Mutating a minibinder against bacterial acetylornithine aminotransferase

The surface that the binder covered on this target, a bacterial acetylornithine aminotransferase, consisted mostly of β-strands, with exposed backbone edges, hydrophobic side chains and acidic loops nearby. The 84-residue starting binder paired its own strands with these, mainly through strands 2, 3 and 6. All structures and all shifts in binding described here came from computation, and none was checked by experiment.

Target sequence: MYFATNEFIKLSCEHGFLIYVDGFHSMNCVGGPIENEGRLKYIDGCTDSLLIPPVIKGDPCLNALYFPKETKQTFHTHPSFRLGVVLKGKGICEHQGGESDLIPGKVFMIPKDCEHRFQTDNSELVVVAFHPDSDYGPEHQDHPMINKTEIHGISAKNIKNIQTT

Starting binder: SDDFADVRIYRSNRGRIILVVVISADVTVRKRDGELVIRSDRGSSLRFRVRDDDDVKIVIVIFGDDRFRFRIRPDDDDIRIRIR

In silico complex, binder last:
């Protein structure tokens, strides 16, 4: 189970983690259970799913990441840090400082611009990852509804004098 | 640190403070007068000075046993969610 809320809460759980984001207004949402497979293709045979999508690009968001057995990712970086927790399985994260073991309940952070890769051997790995600054999402200059609003057969995206500024 | 929680603090690219609390007990979370208070059912608490505004985002990932009892407590109401 996962949630986002702007309200006071009471949690009754054996294990979990809380992420507080200062100065950010979010919508209340509840989700789960987390699926067994990702809905989107990622890199190197991995998949992912959006759990709490950003309302607008740049907002904080939450994803699930799925690593099959015998995964060896290409080294890569992210433009903001990633905070993760291991839900299921086991693997390693290789980075500049060496290797970190990934087991259920492990909380880890990948710094901005830190080169890393995930690897699995005989086990799958499932991770939930928090992104403090999303790299995707709705934005004014590519508004999903404006593209499908038509005036005399012309998308409102191409008619600037009627758009809200 | 405390027996019920492990605390980590980060900063986003936009300068927002990201407080991460790994919890292992029942807790209540409230924000009043620029203070975030996380209180365990065992009497321990954590307190943090935060911005005194209405914008609060709490993202909670719950893992382990799927027999989980969850409450959302707005200002004056209990909301209980059971997973079976």
């Amino acid at each position: 189970m996962y949630f986002a809320t702007n309200e006071f809460i009471k949690l009754s759980c054996e294990h979990g983690f809380l992420i507080y984001v200062d100065g950010f207004h979010s919508m209340n949402c509840v989700g789960g259970p987390i699926e067994n497979e990702g809905r989107l293709k990622y890199i190197d045979g991995c998949t992912d799913s959006l759990l709490i999508p950003p309302v607008i690009k740049g907002d904080p968001c939450l994803n699930a990441l799925y690593f099959p057995k015998e995964t060896k990712q290409t080294f890569h970086t992210h433009p903001s840090f990633r905070l993760g927790v291991v839900l299921k399985g086991k693997g390693i994260c290789e980075h500049q400082g060496g290797e970190s073991d990934l087991i259920p309940g492990k909380v880890f952070m990948i710094p901005k611009d830190c080169e890393h890769r995930f690897q699995t051997d005989n086990s799958e790995l499932v991770v939930v990852a928090f992104h403090p600054d999303s790299d995707y999402g709705p934005e004014h200059q590519d508004h999903p509804m404006i593209n499908k609003t038509e005036i005399h057969g012309i998308s409102a995206k191409n008619i600037k004098n009627i758009q809200t500024t | 640190s405390d027996d019920f929680a492990d605390v980590r603090i980060y900063r986003s690219n936009r300068g927002r403070i990201i407080l991460v609390v790994v919890i292992s007990a029942d807790v209540t979370v409230r924000k009043r007068d620029g203070e975030l208070v996380i209180r365990s059912d065992r009497g321990s608490s954590l307190r943090f000075r935060v911005r005194d505004d209405d914008d609060v985002k709490i993202v909670i990932v719950i893992f382990g046993d799927d027999r989980f009892r969850f409450r959302i407590r707005p200002d004056d109401d209990d909301i209980r969610i059971r997973i079976r």

Mutations always refer to the binder. Each candidate was made from the best design so far and compared with it.

1. R16V and K31F were introduced together. Binder R16, in strand 2, had rested against target V21 and F24, and binder K31, in strand 3, against target F8. Predicted binding was weaker, and the pair was dropped. The candidate could not be placed reliably on the target. Both mutations traded a long, charged side chain for a hydrophobic one, but the effect of each could not be separated.

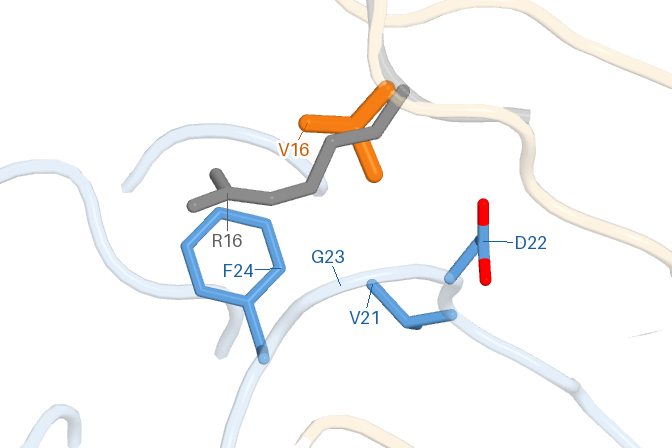
R16V beside target V21, D22, G23 and F24, with the old side chain in gray, the new one in orange and target residues in blue. Dashes in these pictures mark polar contacts in a single prediction; the description keeps to bonds found in a majority of the models.

2. F63Y added a hydroxyl to a ring in binder strand 6 that lay against target H15, G16, V85, L87 and G105. Computed binding was about level, so the starting design stayed. The tyrosine touched target H15, F17 and G105 but left V85 and L87. Elsewhere, binder R73 gained a salt bridge to target E7, while binder V22 and I23 lost some packing. The gains and losses may have cancelled.

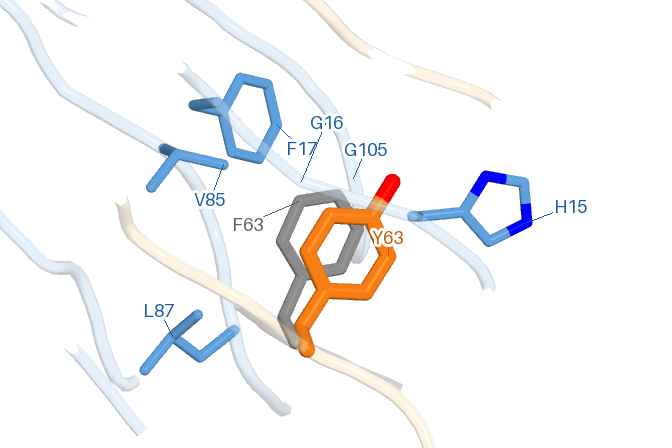
F63Y among target H15, G16, F17, V85, L87 and G105.

3. R11L was paired with K31L. Binder R11, in strand 1, had only grazed target F81, while binder K31 had leaned on target F8. The candidate underperformed in silico and was set aside. No dependable model of the complex emerged. As in candidate 1, two positive charges had given way to hydrophobic groups, though neither mutation could be blamed individually.

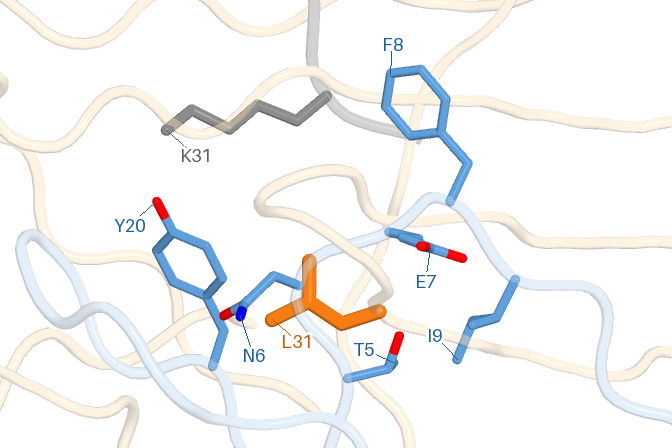
K31L, with the variant laid onto the earlier design's pose, near target E7, F8, I9 and Y20.

4. S12A removed the hydroxyl from a strand 1 serine at the fringe of target P132 and D133. The candidate was predicted to bind more weakly and was not kept. Its position on the target was uncertain. The serine's faint contacts did not explain the loss, although a small polar group may have helped to shape the adjoining binder loop.

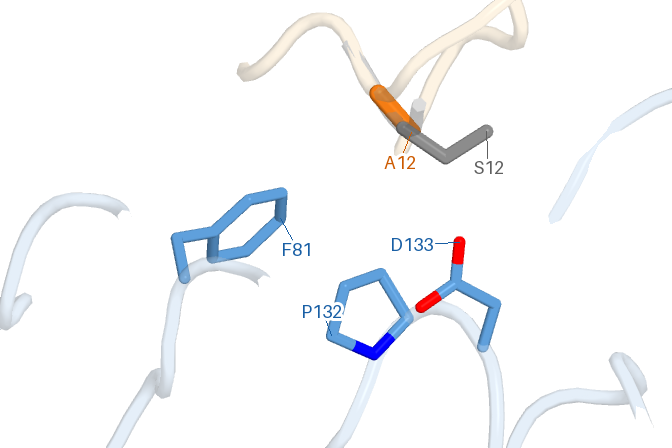
S12A near target F81, P132 and D133.

5. I60L shifted a side-chain branch in binder strand 6. The isoleucine had packed against target F3, I9, L11 and L18, with a backbone hydrogen bond to F3. The two designs were comparable by the score, and I60 was retained. Leucine kept target F3 and L11 and reached F17, but gave up I9, L18 and the backbone bond. This hydrophobic patch apparently accepted either shape.

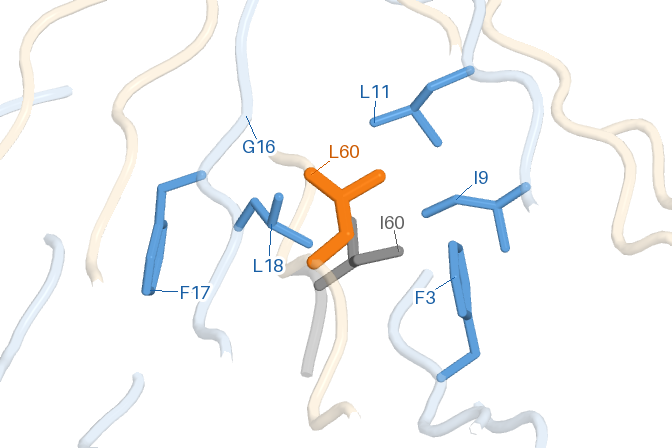
I60L among target F3, I9, L11, F17 and L18.

6. V20L came with R51E. Binder V20, in strand 2, had touched target I19 and L83, and binder R51, in a loop, had lain against target D22 and bonded to it through its own backbone. Predicted binding hardly moved, and neither mutation was adopted. The leucine contacted target F17 and L83. The glutamate put a like charge beside target D22 but preserved the hydrogen bond, which needs no particular side chain. That may have softened the charge reversal, or the leucine may have offset it.

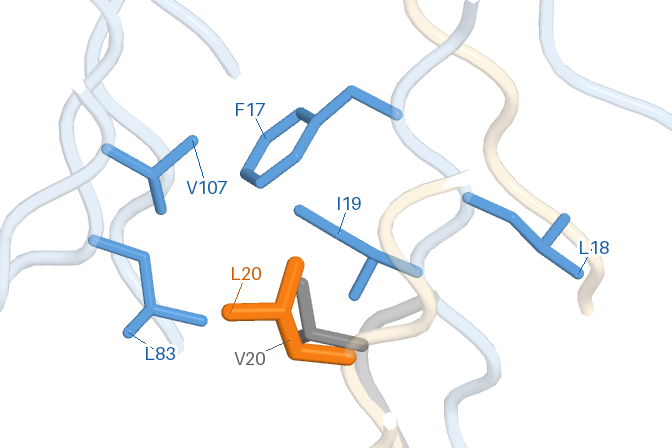
V20L near target F17, I19, L83 and V107.

7. R11K and F63M changed the binder arginine that brushed target F81 and the ring that sat against target H15, G16, V85, L87 and G105. The candidate performed much like the starting design in silico and did not replace it. Lysine kept the positive charge and the faint contact, while methionine settled against target F17, V85 and G105. Binder V22 and I23 again lost some packing. Both swaps preserved the general character of the side chain, which probably made them tolerable.

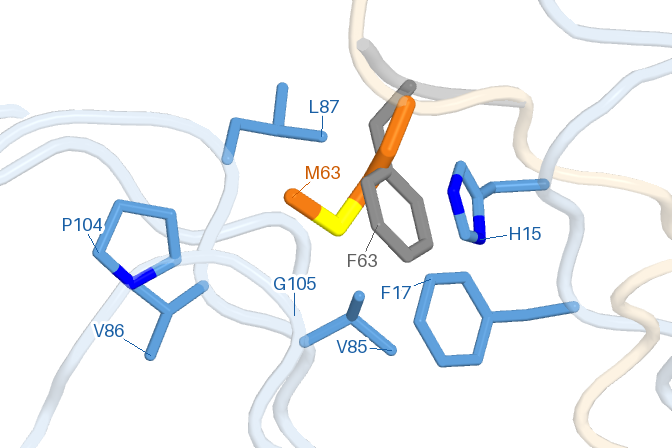
F63M near target H15, F17, V85, L87 and G105.

8. F63E put an acid in place of the same binder ring, next to hydrophobic target V85 and L87. Computed binding was essentially unchanged, and the mutation was left behind. The glutamate touched only target P104. Binder K31 gained a hydrogen bond to target Y20, while binder D55 and V56 lost contacts around target G23 and F24. Since tyrosine, methionine and glutamate had all been tolerated, the ring's packing seemed dispensable in this design.

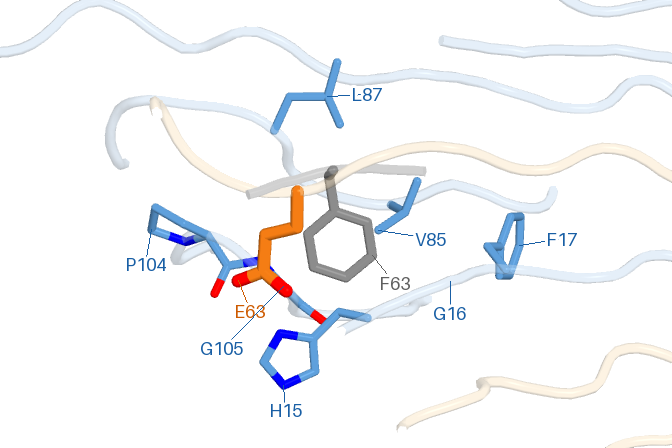
F63E near target H15, V85, L87, P104 and G105.

9. V22T replaced a methyl with a hydroxyl in binder strand 2, where the valine had contacted target V107. Predicted binding was similar, so the valine stayed. Threonine lost that contact and only skimmed target G16 and F17, and binder I23 and D55 also shed some packing. Threonine has nearly the shape of valine and also suits strands, which may have been enough here.

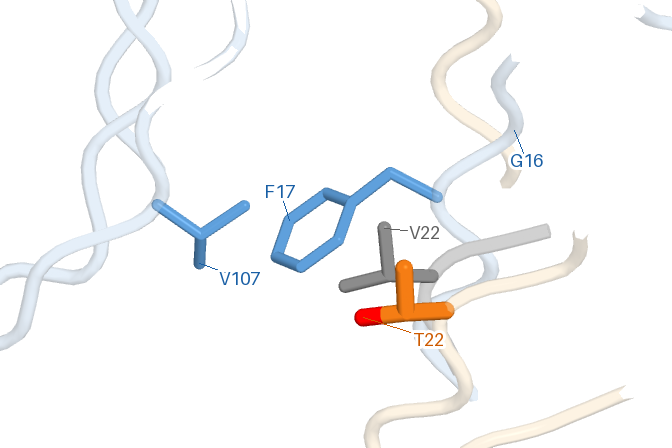
V22T near target G16, F17 and V107.

10. V37R placed a long, charged side chain in binder strand 4, where the valine had made no lasting contact with the target. The candidate outperformed the starting design in silico and became the best design so far. The arginine made no lasting contact either, and binder V21, V22 and D55 actually lost some packing. The contacts did not account for the gain, which may have arisen within the binder's own fold or surface.

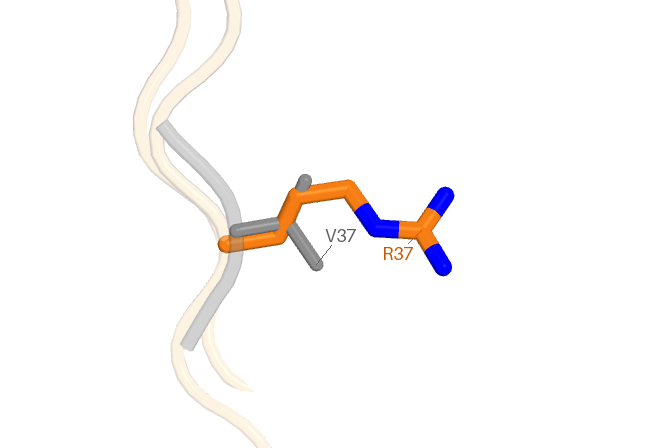
V37R, with no target residue close enough to be drawn.

11. R11Y, on the design now carrying V37R, put an aromatic ring where the arginine had just reached target F81. Computed binding went down, and R11 stayed. The model gave no trustworthy placement. Lysine had been tolerated here, whereas both candidates with an uncharged replacement fell back, hinting that a long, positive side chain mattered despite its minimal contact.

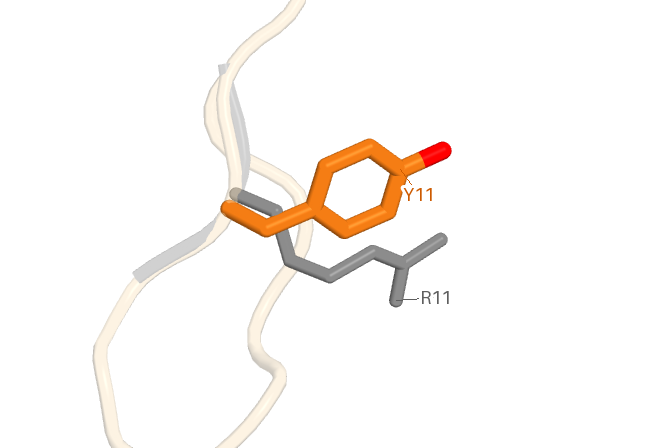
R11Y, with no target residue near enough to appear.

12. S12D and D77R were combined. Binder S12 had lightly touched target F81, P132 and D133, and binder D77, in a loop, had no persistent target contact. The candidate was inferior by the score and was discarded. It had no well-defined bound arrangement, and this pairing alone could not show which mutation was responsible.

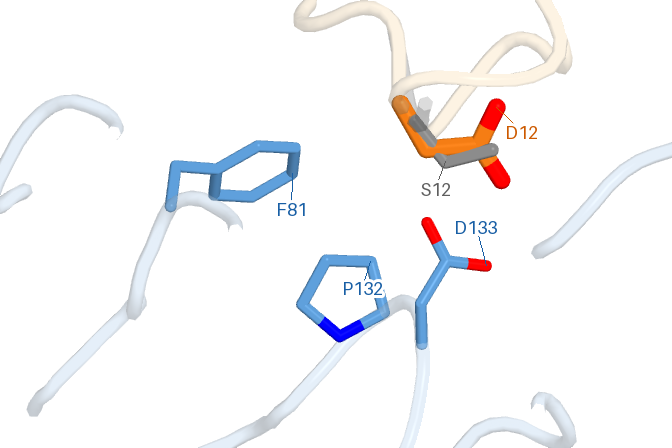
S12D beside target F81, P132 and D133.

13. N13H altered a binder loop residue that hydrogen-bonded to the backbone of target P79, packed against target D133 and bonded to D133 through its own backbone. Predicted binding weakened, so the asparagine was kept. Histidine still touched and hydrogen-bonded to target D133, but the link to P79 was gone. Binder R14 gained contact with D133, while binder R16 and R51 lost contacts. The compact amide probably bridged the two target loops better than a ring could.

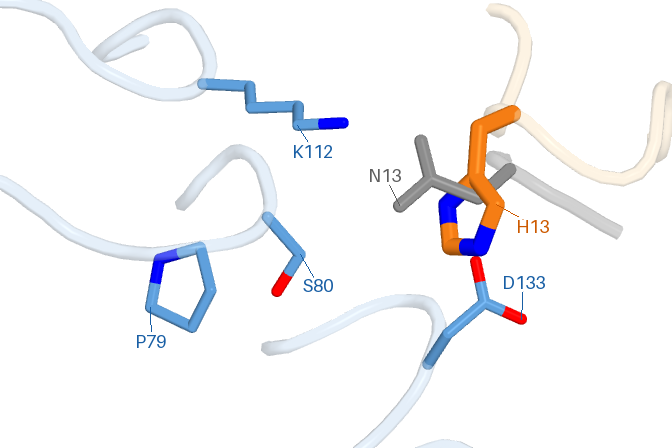
N13H among target P79, S80, K112 and D133.

14. V59L and F63Q both fell in binder strand 6. In the model of the best design so far, this strand sat differently than at the start: V59 touched target L18, and F63 lay against target M1, F3 and C13, with a backbone bond to M1. The candidate underperformed in silico and was not carried forward. Leucine contacted target A4, I52 and F130 and paired with the backbone of I19, while glutamine made only glancing contacts. The strand seemed to have shifted. The earlier tolerance at position 63 cast some suspicion on V59L, but it was never tested alone.

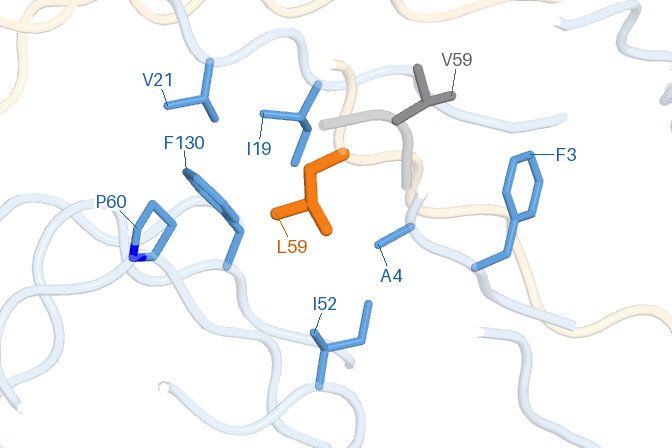
V59L near target A4, I19, I52 and F130.

15. Y10F and I23F were made together. Binder Y10, in strand 1, had rested on target F81, L83 and M109. Binder I23, in strand 2, had touched target C13 and G16, with a backbone bond to G16. The candidate was predicted to bind far more tightly and became the best design so far, with V37R retained. F10 kept the same neighbors, and F23 kept the old contacts while adding target F17 and L18. Binder V21 and V22 regained their packing, although a few other contacts were lost, including the hydrogen bond from binder D26 to target S12. Removing a hydroxyl from a hydrophobic patch and filling more space with a ring were both plausible benefits, but the credit belonged to the pair.

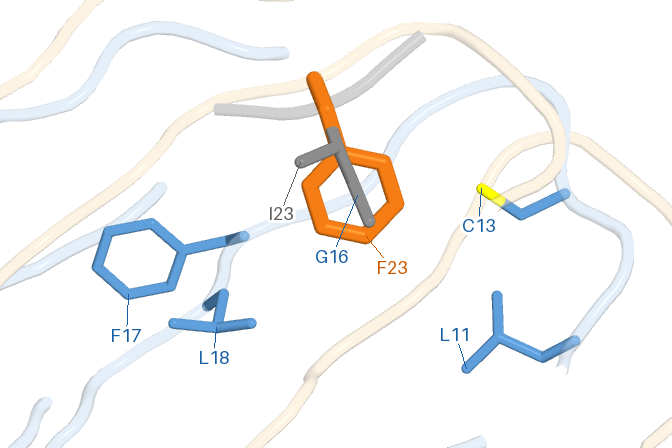
I23F among target L11, C13, G16, F17 and L18.

16. S12D was tried alone on this new background, where the serine still only brushed target F81, P132 and D133. Computed binding went down sharply, and the mutation was rejected. The aspartate packed against target F81, while neighboring binder N13 lost its backbone bond and packing with target D133, and binder R14 left target G58. Repulsion from D133 may have contributed, but alanine had also done worse. A need for serine's small, polar shape beside this loop would fit both results.

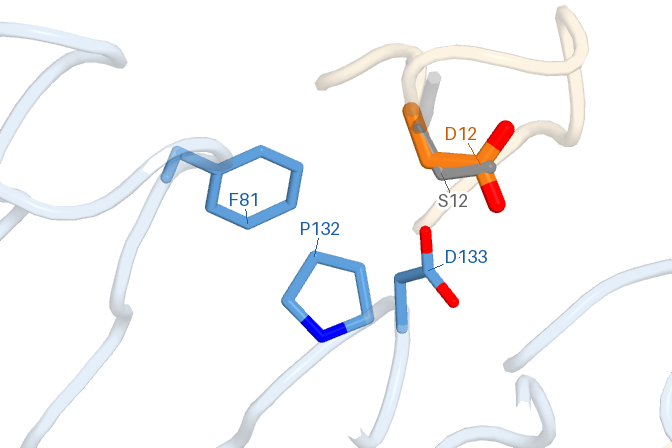
S12D next to target F81, P132 and D133.

17. S12D was combined with S44D, replacing the serine near target F81, P132 and D133 and another in binder strand 5 that had no regular target contact. Predicted binding was much weaker, and both serines stayed. No convincing complex was obtained. S12D alone had already caused a large drop, so the effect of S44D remained unknown.

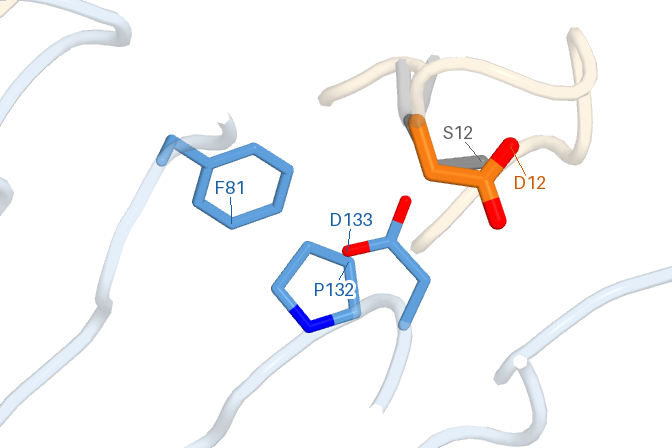
S12D, from the candidate that also carried S44D, near target F81, P132 and D133.

The best design overall was candidate 15, carrying Y10F, I23F and V37R. It was far superior to the starting design by the score, and its interface was modelled with confidence.

Final binder: SDDFADVRIFRSNRGRIILVVVFSADVTVRKRDGELRIRSDRGSSLRFRVRDDDDVKIVIVIFGDDRFRFRIRPDDDDIRIRIR

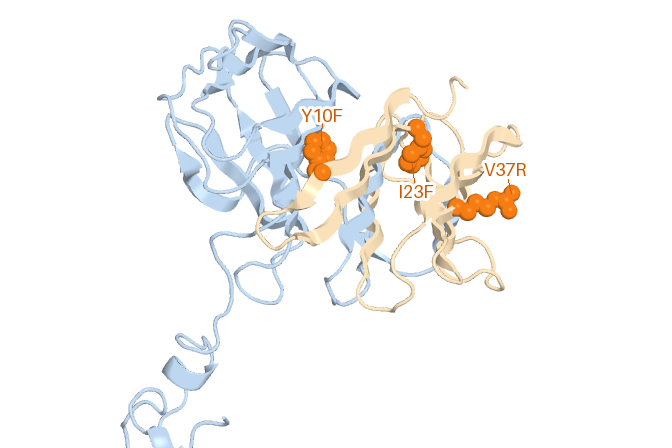
The whole final complex, with the target in pale blue, the binder in pale orange and the side chains that differ from the start as orange spheres.

The predictions favored a binder that paired its backbone with the target's strands and laid hydrophobic side chains between them. Binder strand 2 ran along target G16 to D22, strand 3 along target E7 to L11, and strand 6 between the target's first residues and its H15 to V21 stretch. Binder I18, V29, I58, I60 and I62 supplied much of the modelled packing, though of these only I60 was varied, and it also accepted leucine. The largest predicted gain came with two phenylalanines together, at binder position 10 against target F81, L83 and M109 and at position 23 against target C13, G16, F17 and L18.

At the polar rim, the predictions favored serine at binder position 12, asparagine at 13 to link target P79 and D133, and a positive side chain at 11. Binder R16 formed salt bridges with target D59 and D133 in the final model, and arginine was preferred to valine at binder position 37, away from the interface. Binder positions 22 and 63 were permissive in the starting design. The changes to avoid, by these predictions, were alanine or aspartate at 12, histidine at 13 and tyrosine at 11, along with the paired hydrophobic replacements of K31 with R11 or R16, and V59L combined with F63Q.